# Reshaping a minibinder against a Bacteroidota sigma-70 factor

The target was an RNA polymerase sigma-70 factor from Bacteroidota, or possibly one domain of it. Sigma factors direct bacterial RNA polymerase to promoters.

The site was mostly helical, with a hydrophobic surface bordered by a loop and several charged side chains. The binder was a 78-residue, four-helix protein. Nothing was measured in an assay, so all structures and effects on binding described here were computed predictions.

Target sequence: MKAYKELCHLFFHPLYRTAFAFIRSKESAEEIVSDVFIKLWQMRARIAEIDNLRVYLYTVTKNLSLKYITRQYKNPVTSLDAIPFEINVAFGTPEELCISADIVKRIQAAINELPPKCRIILQLVKEDGLRYKEVAAILHISELTVRNQLAIAVKKLGQSLPAYLQSSINNLRLAHK

Starting binder sequence: MSEEFRRRFRRAFRRVVRRFLEGEGVTPEDFERLFERYWRVVERLFREGLLRSESDAKIWLWLFDPEELFEEFRELRR

Folding the sequences together gives this model.
Amino acid sequence: MKAYKELCHLFFHPLYRTAFAFIRSKESAEEIVSDVFIKLWQMRARIAEIDNLRVYLYTVTKNLSLKYITRQYKNPVTSLDAIPFEINVAFGTPEELCISADIVKRIQAAINELPPKCRIILQLVKEDGLRYKEVAAILHISELTVRNQLAIAVKKLGQSLPAYLQSSINNLRLAHK
Amino acid sequence: MSEEFRRRFRRAFRRVVRRFLEGEGVTPEDFERLFERYWRVVERLFREGLLRSESDAKIWLWLFDPEELFEEFRELRR
């Protein structure tokens, strides 16, 4: 009971962000996360058997979100490429929002212009801290696809920045000391 | 660059390490070695005019490839 409540508190916001990234309804995203926690409760005696609980919870959230979309559009939706909605991914944590107001506005606009696949991958990696391998497992895509989509996202975001700063993003290597 | 900026960047970097290296057993010594490596890059980028404000450094840190952070951590422990 207490451990289950702690898991729900820990995962509510990350899973809500994931569900919302697939659907545009706050109420439906909350229902998706509630359903995820119901599934977790139903298997609570077997939680220790899960190799990566974090990957599991995100995967269930993604699958339930796709089922919601399928019912809304009357067509099966089994891949990220088939999602017919816009994903709105918030720019970073509240601390990252303390960046210059002009820069934040330009970056947010660039995020809004990203293809949906790029946006969700950017969120899962940058906001949620998932490894490329974990994102690949959750979204049922290759690690190479995750890396390529993230590179596309970073390049697009960089294009919204001053040229000097864009160069800094492309020239980071610790061996360049 | 000011000591206040270095401290604020260290706090931001600690959140990055926590976010991406959670569960990897990062010790305080590992953290300081990683921080010093990244801080030297930040200093170089300022000298080269590629970073011109604290906001620039935070954006750069946010856009940094997290798999490179993992690779640097792994190399540090060898």

Each mutant was made by replacing binder residues in the current lead, meaning the best design up to that point.

## Leu for Ala12, Ala for Glu72

The first mutant had leucine in place of Ala12 in helix 1 and alanine in place of Glu72 in helix 4. Neither original residue had a steady partner on the target. Relative to the starting design, predicted affinity was lowered, and both replacements were dropped.

Leu12 reached target Leu97, while binder Arg74 came near target Arg131. That repulsion may have offset the added packing, but the contacts gave no clear explanation.

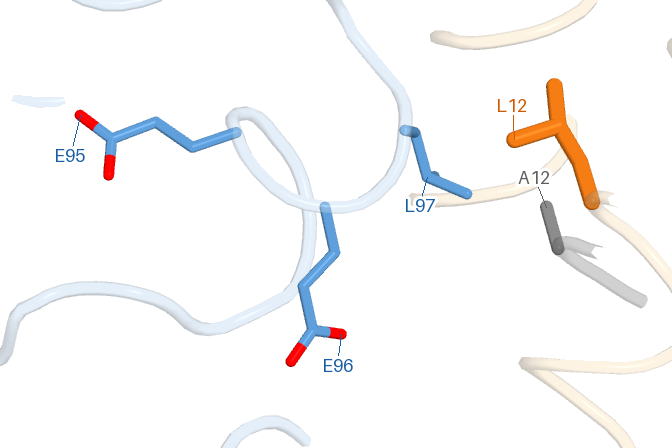
Leucine in place of Ala12 near target Glu95, Glu96 and Leu97, with the old side chain gray, the new one orange and target residues blue. Dashes in these pictures mark polar contacts in a single prediction; the text goes by what most predictions agree on, which may be fewer bonds.

## Ala for Lys58, Val for Ile59

Helix 3 received alanine in place of Lys58, which had no stable contact, and valine in place of Ile59, which lay against target Ile99, Ile103 and Leu165. In the model this mutant looked like a better binder, and it became the current lead.

Ala58 nestled against target Leu97 and Ile99, and Val59 exchanged target Ile103 for Ile107. Binder Phe5 and Ala12 also reached target Leu97, and binder Ser55 met target Ser100. Removing a long, charged side chain probably let the target's hydrophobic loop settle closer, although neither replacement was tested alone.

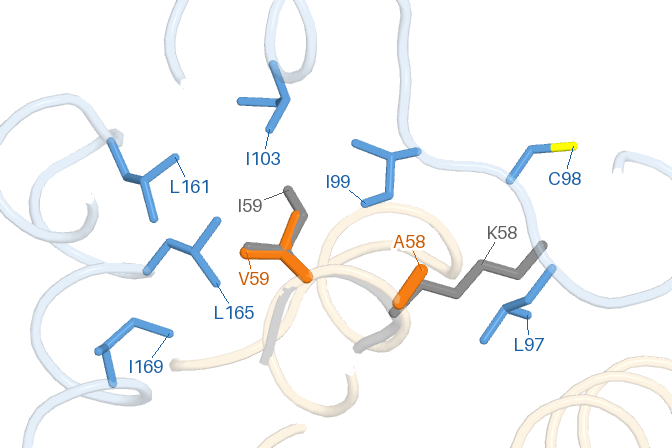
Alanine in place of Lys58 and valine in place of Ile59, with target Leu97, Ile99, Ile103 and Leu165.

## Arg for Glu22, Phe for Leu63, Arg for Phe70

Next came arginine in place of Glu22, phenylalanine in place of Leu63 and arginine in place of Phe70. Glu22 sat in a loop without a steady partner. Leu63 in helix 3 touched target Leu157 and Ile169, its backbone hydrogen-bonded to target Lys126, and Phe70 in helix 4 leaned on target Arg131. Here the replacements raised predicted binding, and all three were carried forward.

Phe63 lost the backbone bond but filled a pocket lined by target Val154, Leu157, Gly158, Leu161 and Ile169. Arg22 hydrogen-bonded to target Gly129 and Arg131. These gains plausibly outweighed the cost of putting the new arginines beside target Arg54 and Arg131.

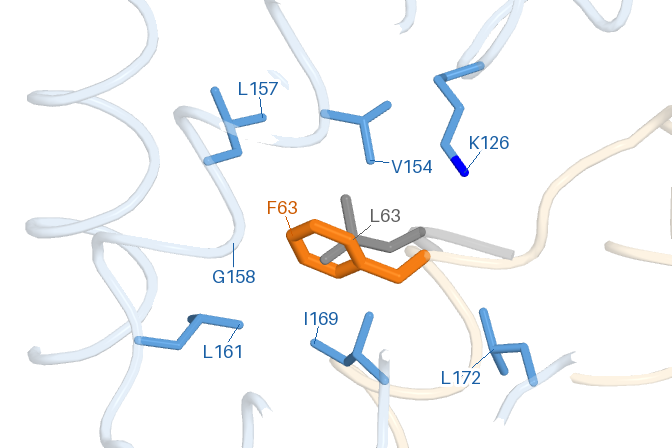
Phenylalanine in place of Leu63 among target Val154, Leu157, Gly158, Leu161 and Ile169.

## Tyr for Phe5, Phe for Leu45

This mutant carried tyrosine in place of Phe5, which rested on target Leu97, and phenylalanine in place of Leu45, a helix 2 residue grazing target Ser168. Computed affinity was diminished versus the current lead, which stayed.

Phe45 spread across target Ser168, Asn171 and Leu172, but Tyr5 lost its contact, and binder Trp60 lost its hydrogen bond to the backbone of target Ser168. The hydroxyl may have suited its greasy surroundings poorly, or the new ring may have disturbed Trp60.

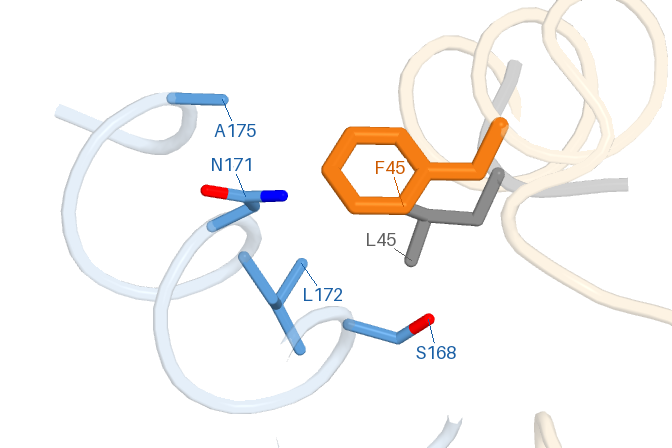
Phenylalanine in place of Leu45 beside target Ser168, Asn171 and Leu172.

## Tyr for Arg44, Met for Asp56

Tyrosine went in place of Arg44, which brushed target Lys177 from helix 2, and methionine in place of Asp56 in helix 3. The aspartate had hydrogen-bonded to target Tyr164 and lain against target Leu165. My read of the prediction was a large loss in affinity, and the pair was discarded.

The binder could not be placed reliably, leaving no contacts to interpret. Methionine cannot reproduce a carboxylate's hydrogen bonding, which made it a reasonable suspect.

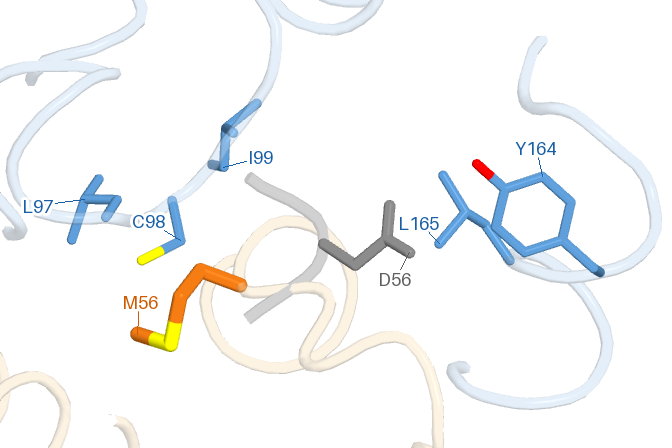
Methionine in place of Asp56, shown with target Ile99, Tyr164 and Leu165.

## Gln for Arg19, Asp for Glu67

Consider glutamine in place of Arg19 and aspartate in place of Glu67. From helix 1, Arg19 had hydrogen-bonded to the backbone of target Lys126 and Glu127, while Glu67 in helix 4 touched target Tyr132. Modelled affinity fell relative to the current lead, so neither was kept.

Gln19 preserved those hydrogen bonds and Asp67 still met the tyrosine. However, Gln19 did not pack against target Glu127, and binder Phe20 slipped off target Lys126, suggesting a looser fit.

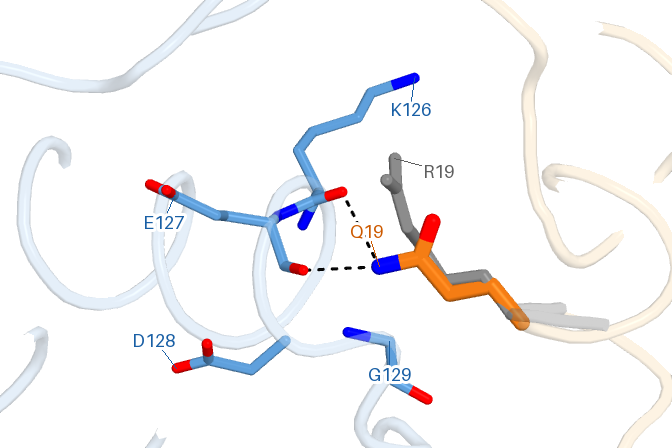
Glutamine in place of Arg19 beside target Lys126, Glu127 and Gly129.

## Asn for Arg15, Leu for Phe20

Helix 1 took asparagine in place of Arg15, which formed a salt bridge with target Glu96, and leucine in place of Phe20, which covered target Lys126 and Gly129. In the prediction this looked like a worse binder than the current lead, and it was set aside.

Asn15 reduced the salt bridge to a hydrogen bond, and Leu20 only skimmed target Val125 and Gly129. Either the missing charge or the smaller hydrophobic surface could have been responsible.

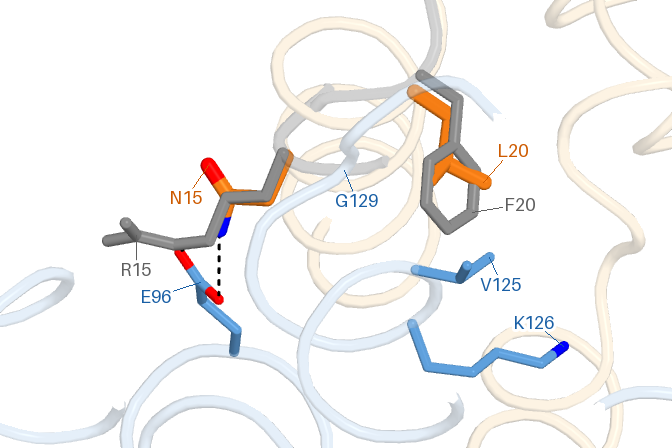
Asparagine in place of Arg15 and leucine in place of Phe20, with target Glu96, Val125, Lys126 and Gly129.

## His for Arg44, Val for Asp56

Histidine was put in place of Arg44, at the edge of target Lys177, and valine in place of Asp56, the partner of target Tyr164. Here the pair sharply lowered computed binding, and the current lead stood.

Neither new residue held a contact. The binder shifted, and its first helix came away from target Glu96 and Leu97. Valine's side chain cannot hydrogen-bond, so this fitted the idea that Asp56 helped position the binder, though Arg44 had again changed too.

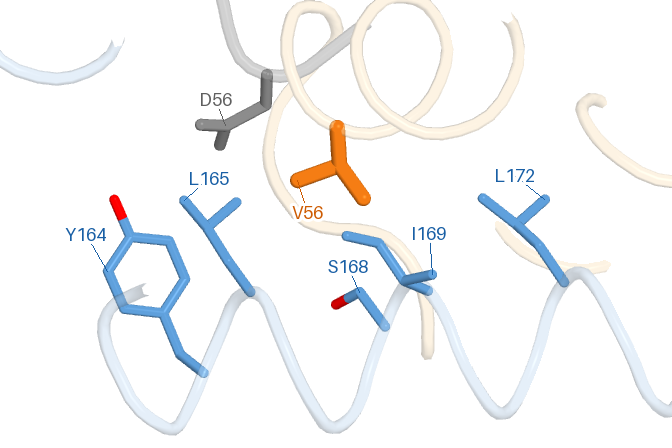
Valine in place of Asp56, with target Tyr164, Leu165 and Ser168.

## Asp for Phe9, Leu for Phe64

This mutant had aspartate in place of Phe9, which touched target Leu97 from helix 1, and leucine in place of Phe64, a loop residue lying on target Leu172. Predicted affinity was greatly diminished, and the mutant was dropped.

Asp9 made no lasting contact, and binder Phe5, Arg8 and Ala12 also let go. Leu64 kept a backbone hydrogen bond to target Lys126 but lost the packing. A charge among hydrophobic side chains probably disrupted the cluster around target Leu97.

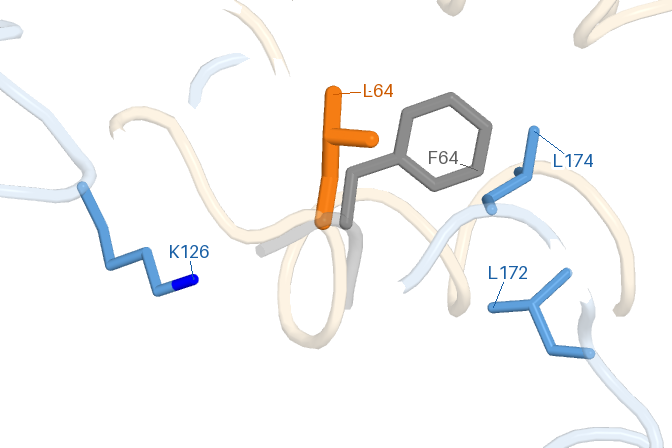
Leucine in place of Phe64, with target Lys126, Leu172 and Leu174.

## His for Arg70, Asn for Glu72

Helix 4 received histidine in place of Arg70, which lay against target Arg131, and asparagine in place of Glu72, which grazed target Ala175 and His176. I read the prediction as probably no real difference in affinity, and the current lead was retained.

His70 kept the packing without the like-charge pairing, and Asn72 brushed target Leu174. That repulsion may therefore have cost little.

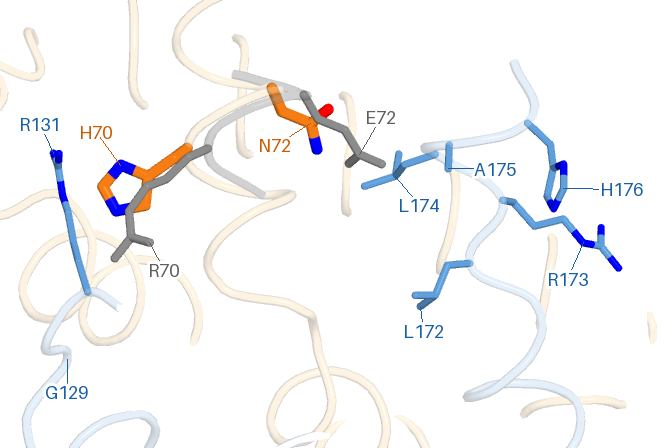
Histidine in place of Arg70 and asparagine in place of Glu72, with target Arg131, Leu174, Ala175 and His176.

## Ile for Phe9, Ile for Phe63

Isoleucine went in place of both Phe9, on target Leu97, and Phe63, in the pocket around target Leu157. Relative to the current lead, expected affinity was much lower, and neither replacement survived.

Ile9 lost its contact, as did binder Phe5. Ile63 gained a backbone hydrogen bond to target Lys126 but, within the pocket, touched only target Ile169. A short, branched side chain apparently lacked the ring's reach at both positions.

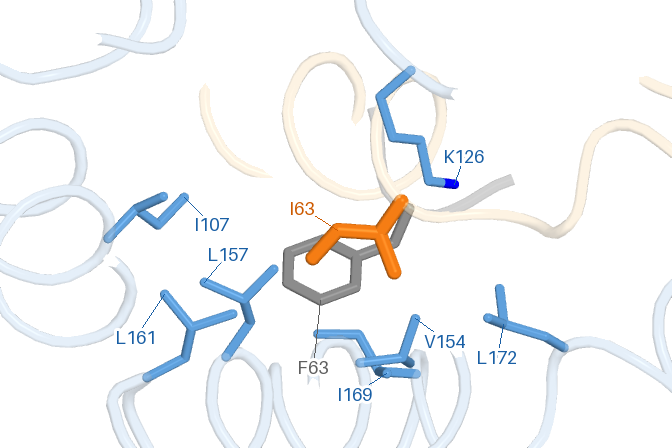
Isoleucine in place of Phe63, with target Lys126, Val154, Leu157 and Ile169.

## Trp for Val59, Lys for Asp65

The replacements were tryptophan in place of Val59, seated against target Ile99, Leu161 and Leu165, and lysine in place of Asp65, a loop residue lightly touching target Tyr132 and Leu172. As modelled, this looked like a far worse binder, and it was rejected.

Trp59 reached further, to target Ile87, Ile103, Val104 and Ile107, while Lys65 approached target Arg173. Crowding by the indole, repulsion between the positive charges, or both may have outweighed the extra contact.

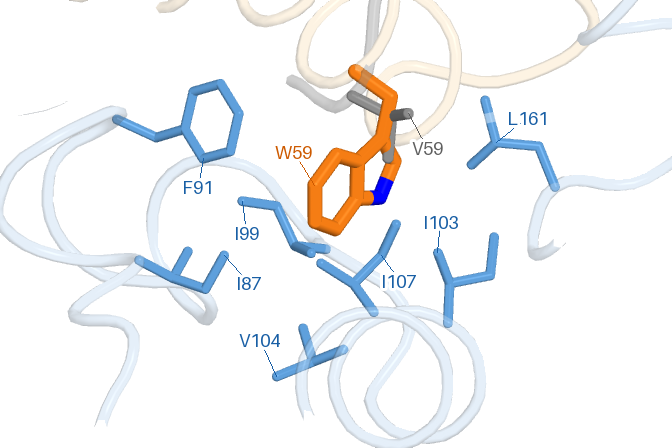
Tryptophan in place of Val59 among target Ile87, Ile99, Ile103, Val104 and Ile107.

## Val for Gly49, Gln for Glu68, Asn for Arg70

This mutant combined valine in place of Gly49, glutamine in place of Glu68 and asparagine in place of Arg70. The loop glycine had skimmed target Tyr164, Glu68 had formed a salt bridge with target Arg173, and Arg70 had touched target Arg131. Here predicted binding dropped steeply, leaving the current lead unchanged.

None of the new residues engaged the target. The binder moved, and its Arg19 and Phe20 lost hold of target Lys126. The broken salt bridge or a less flexible loop could have explained this.

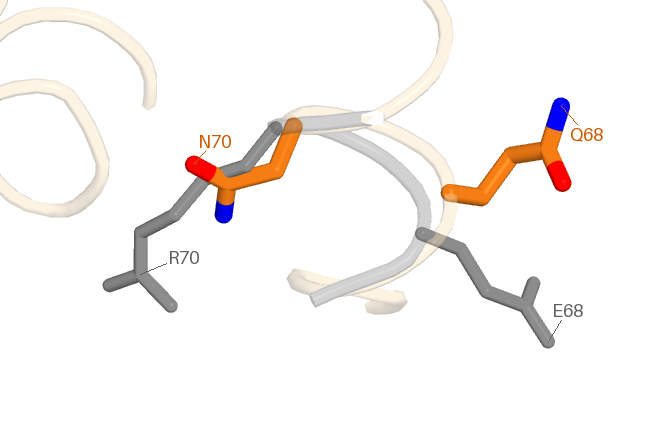
Glutamine in place of Glu68 and asparagine in place of Arg70, with the old binder laid onto the new pose and no target residue near enough to draw.

## Ile for Phe5, Tyr for Asp56

Isoleucine was tried in place of Phe5, a neighbour of target Leu97, with tyrosine in place of Asp56, which bonded to target Tyr164. Computed affinity was severely diminished versus the current lead, and both were discarded.

No trustworthy arrangement of the complex emerged. Arg44 was intact this time, strengthening the inference that the small carboxylate of Asp56 mattered.

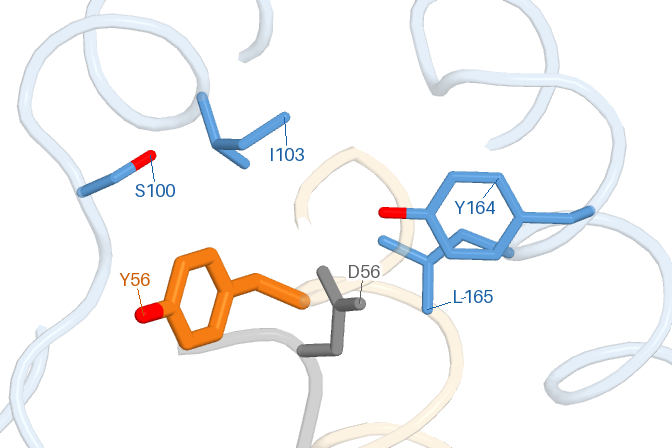
Tyrosine in place of Asp56, laid onto the earlier design's pose, with target Ser100, Ile103, Tyr164 and Leu165.

## Ala for Asp30, Val for Phe64

Alanine went in place of Asp30, a helix 2 residue with no steady partner, and valine in place of Phe64, which touched target Leu172 and bonded through its backbone to target Lys126. My read of the model was a probable gain in affinity, and this mutant became the current lead.

Ala30 stayed clear of the target and Val64 kept only the backbone bond, so the contacts did not explain the gain. The ring at binder position 64 seemed dispensable, pointing to Asp9 as the likelier problem in the earlier Leu64 mutant.

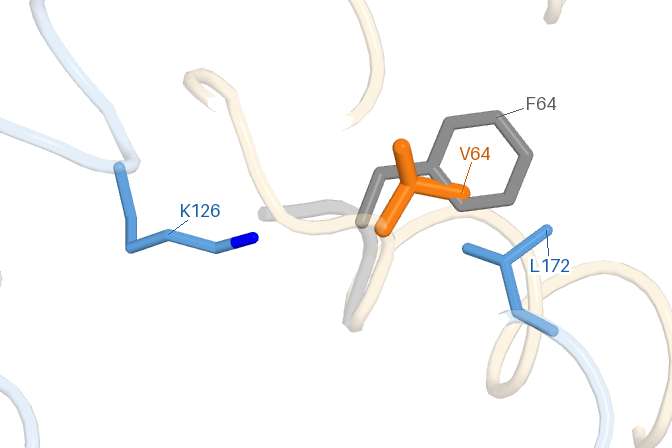
Valine in place of Phe64, with target Lys126 and Leu172.

## Ser for Trp60, Met for Phe63

Consider serine in place of Trp60 and methionine in place of the pocket-filling Phe63. Trp60 had hydrogen-bonded to the backbone of target Ser168 and covered target Ile169 and Leu172. Predicted affinity was lowered relative to the current lead, which remained.

Ser60 lost the hydrogen bond and made only glancing contacts, while Met63 reached just target Leu157 and Ile169. Thinner packing along helix 3 was the likely cause.

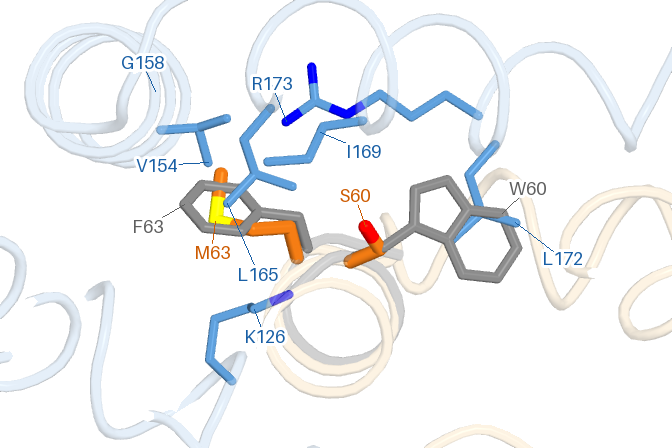
Serine in place of Trp60 and methionine in place of Phe63, with target Val154, Leu165, Ile169 and Leu172.

## Pro for Ala12, Val for Phe20, Tyr for Phe63

This mutant had proline in place of Ala12, valine in place of Phe20 and tyrosine in place of Phe63. On the target, the originals had met Leu97, the Lys126 and Gly129 patch, and the hydrophobic pocket, respectively. It looked like a much worse binder in the prediction and was not kept.

Pro12 touched target Glu96 and Leu97, but Val20 and binder Phe9 lost their contacts. Tyr63 still filled the pocket and hydrogen-bonded to the backbone of target Leu157 and Gly158. Proline may have distorted helix 1, though the lost Phe20 ring or a buried hydroxyl could also have contributed.

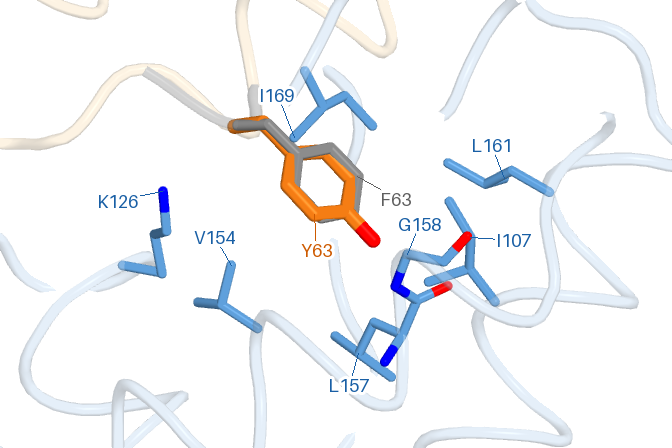
Tyrosine in place of Phe63 among target Val154, Leu157, Gly158, Leu161 and Ile169.

## The final design and what the target wants

The best design was the lead that gained Ala30 and Val64, having already acquired Arg22, Ala58, Val59, Phe63 and Arg70. It was predicted to bind far better than the starting design, with a confidently modelled interface.

Final binder sequence: MSEEFRRRFRRAFRRVVRRFLRGEGVTPEAFERLFERYWRVVERLFREGLLRSESDAAVWLWFVDPEELREEFRELRR

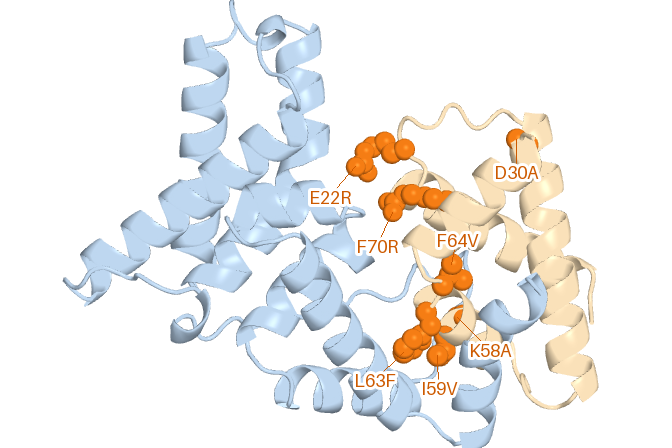
The whole final complex, with the target pale blue, the binder pale orange and side chains that differ from the start as orange spheres.

Replacements always came in groups, so preferences at single positions remained inferences. The predictions favored an interface built on binder helix 3, with small side chains at 58 and 59 against target Ile99, tryptophan at 60 over target Ser168 and Leu172, and phenylalanine at 63 in the pocket around target Leu157. Every mutant that removed binder Asp56, the partner of target Tyr164, fared far worse. Binder Trp62 made broad contacts but was never varied.

Around that core, the predictions favored binder Phe5, Phe9 and Ala12 against target Leu97, binder Arg19 and Phe20 beside target Lys126, and salt bridges from binder Arg15 and Glu68 to target Glu96 and Arg173, respectively. They disfavored designs that put a charge or proline in the hydrophobic face of helix 1, paired bulk at binder position 59 with a positive charge at 65, or gave up the aromatic rings at 60 and 63.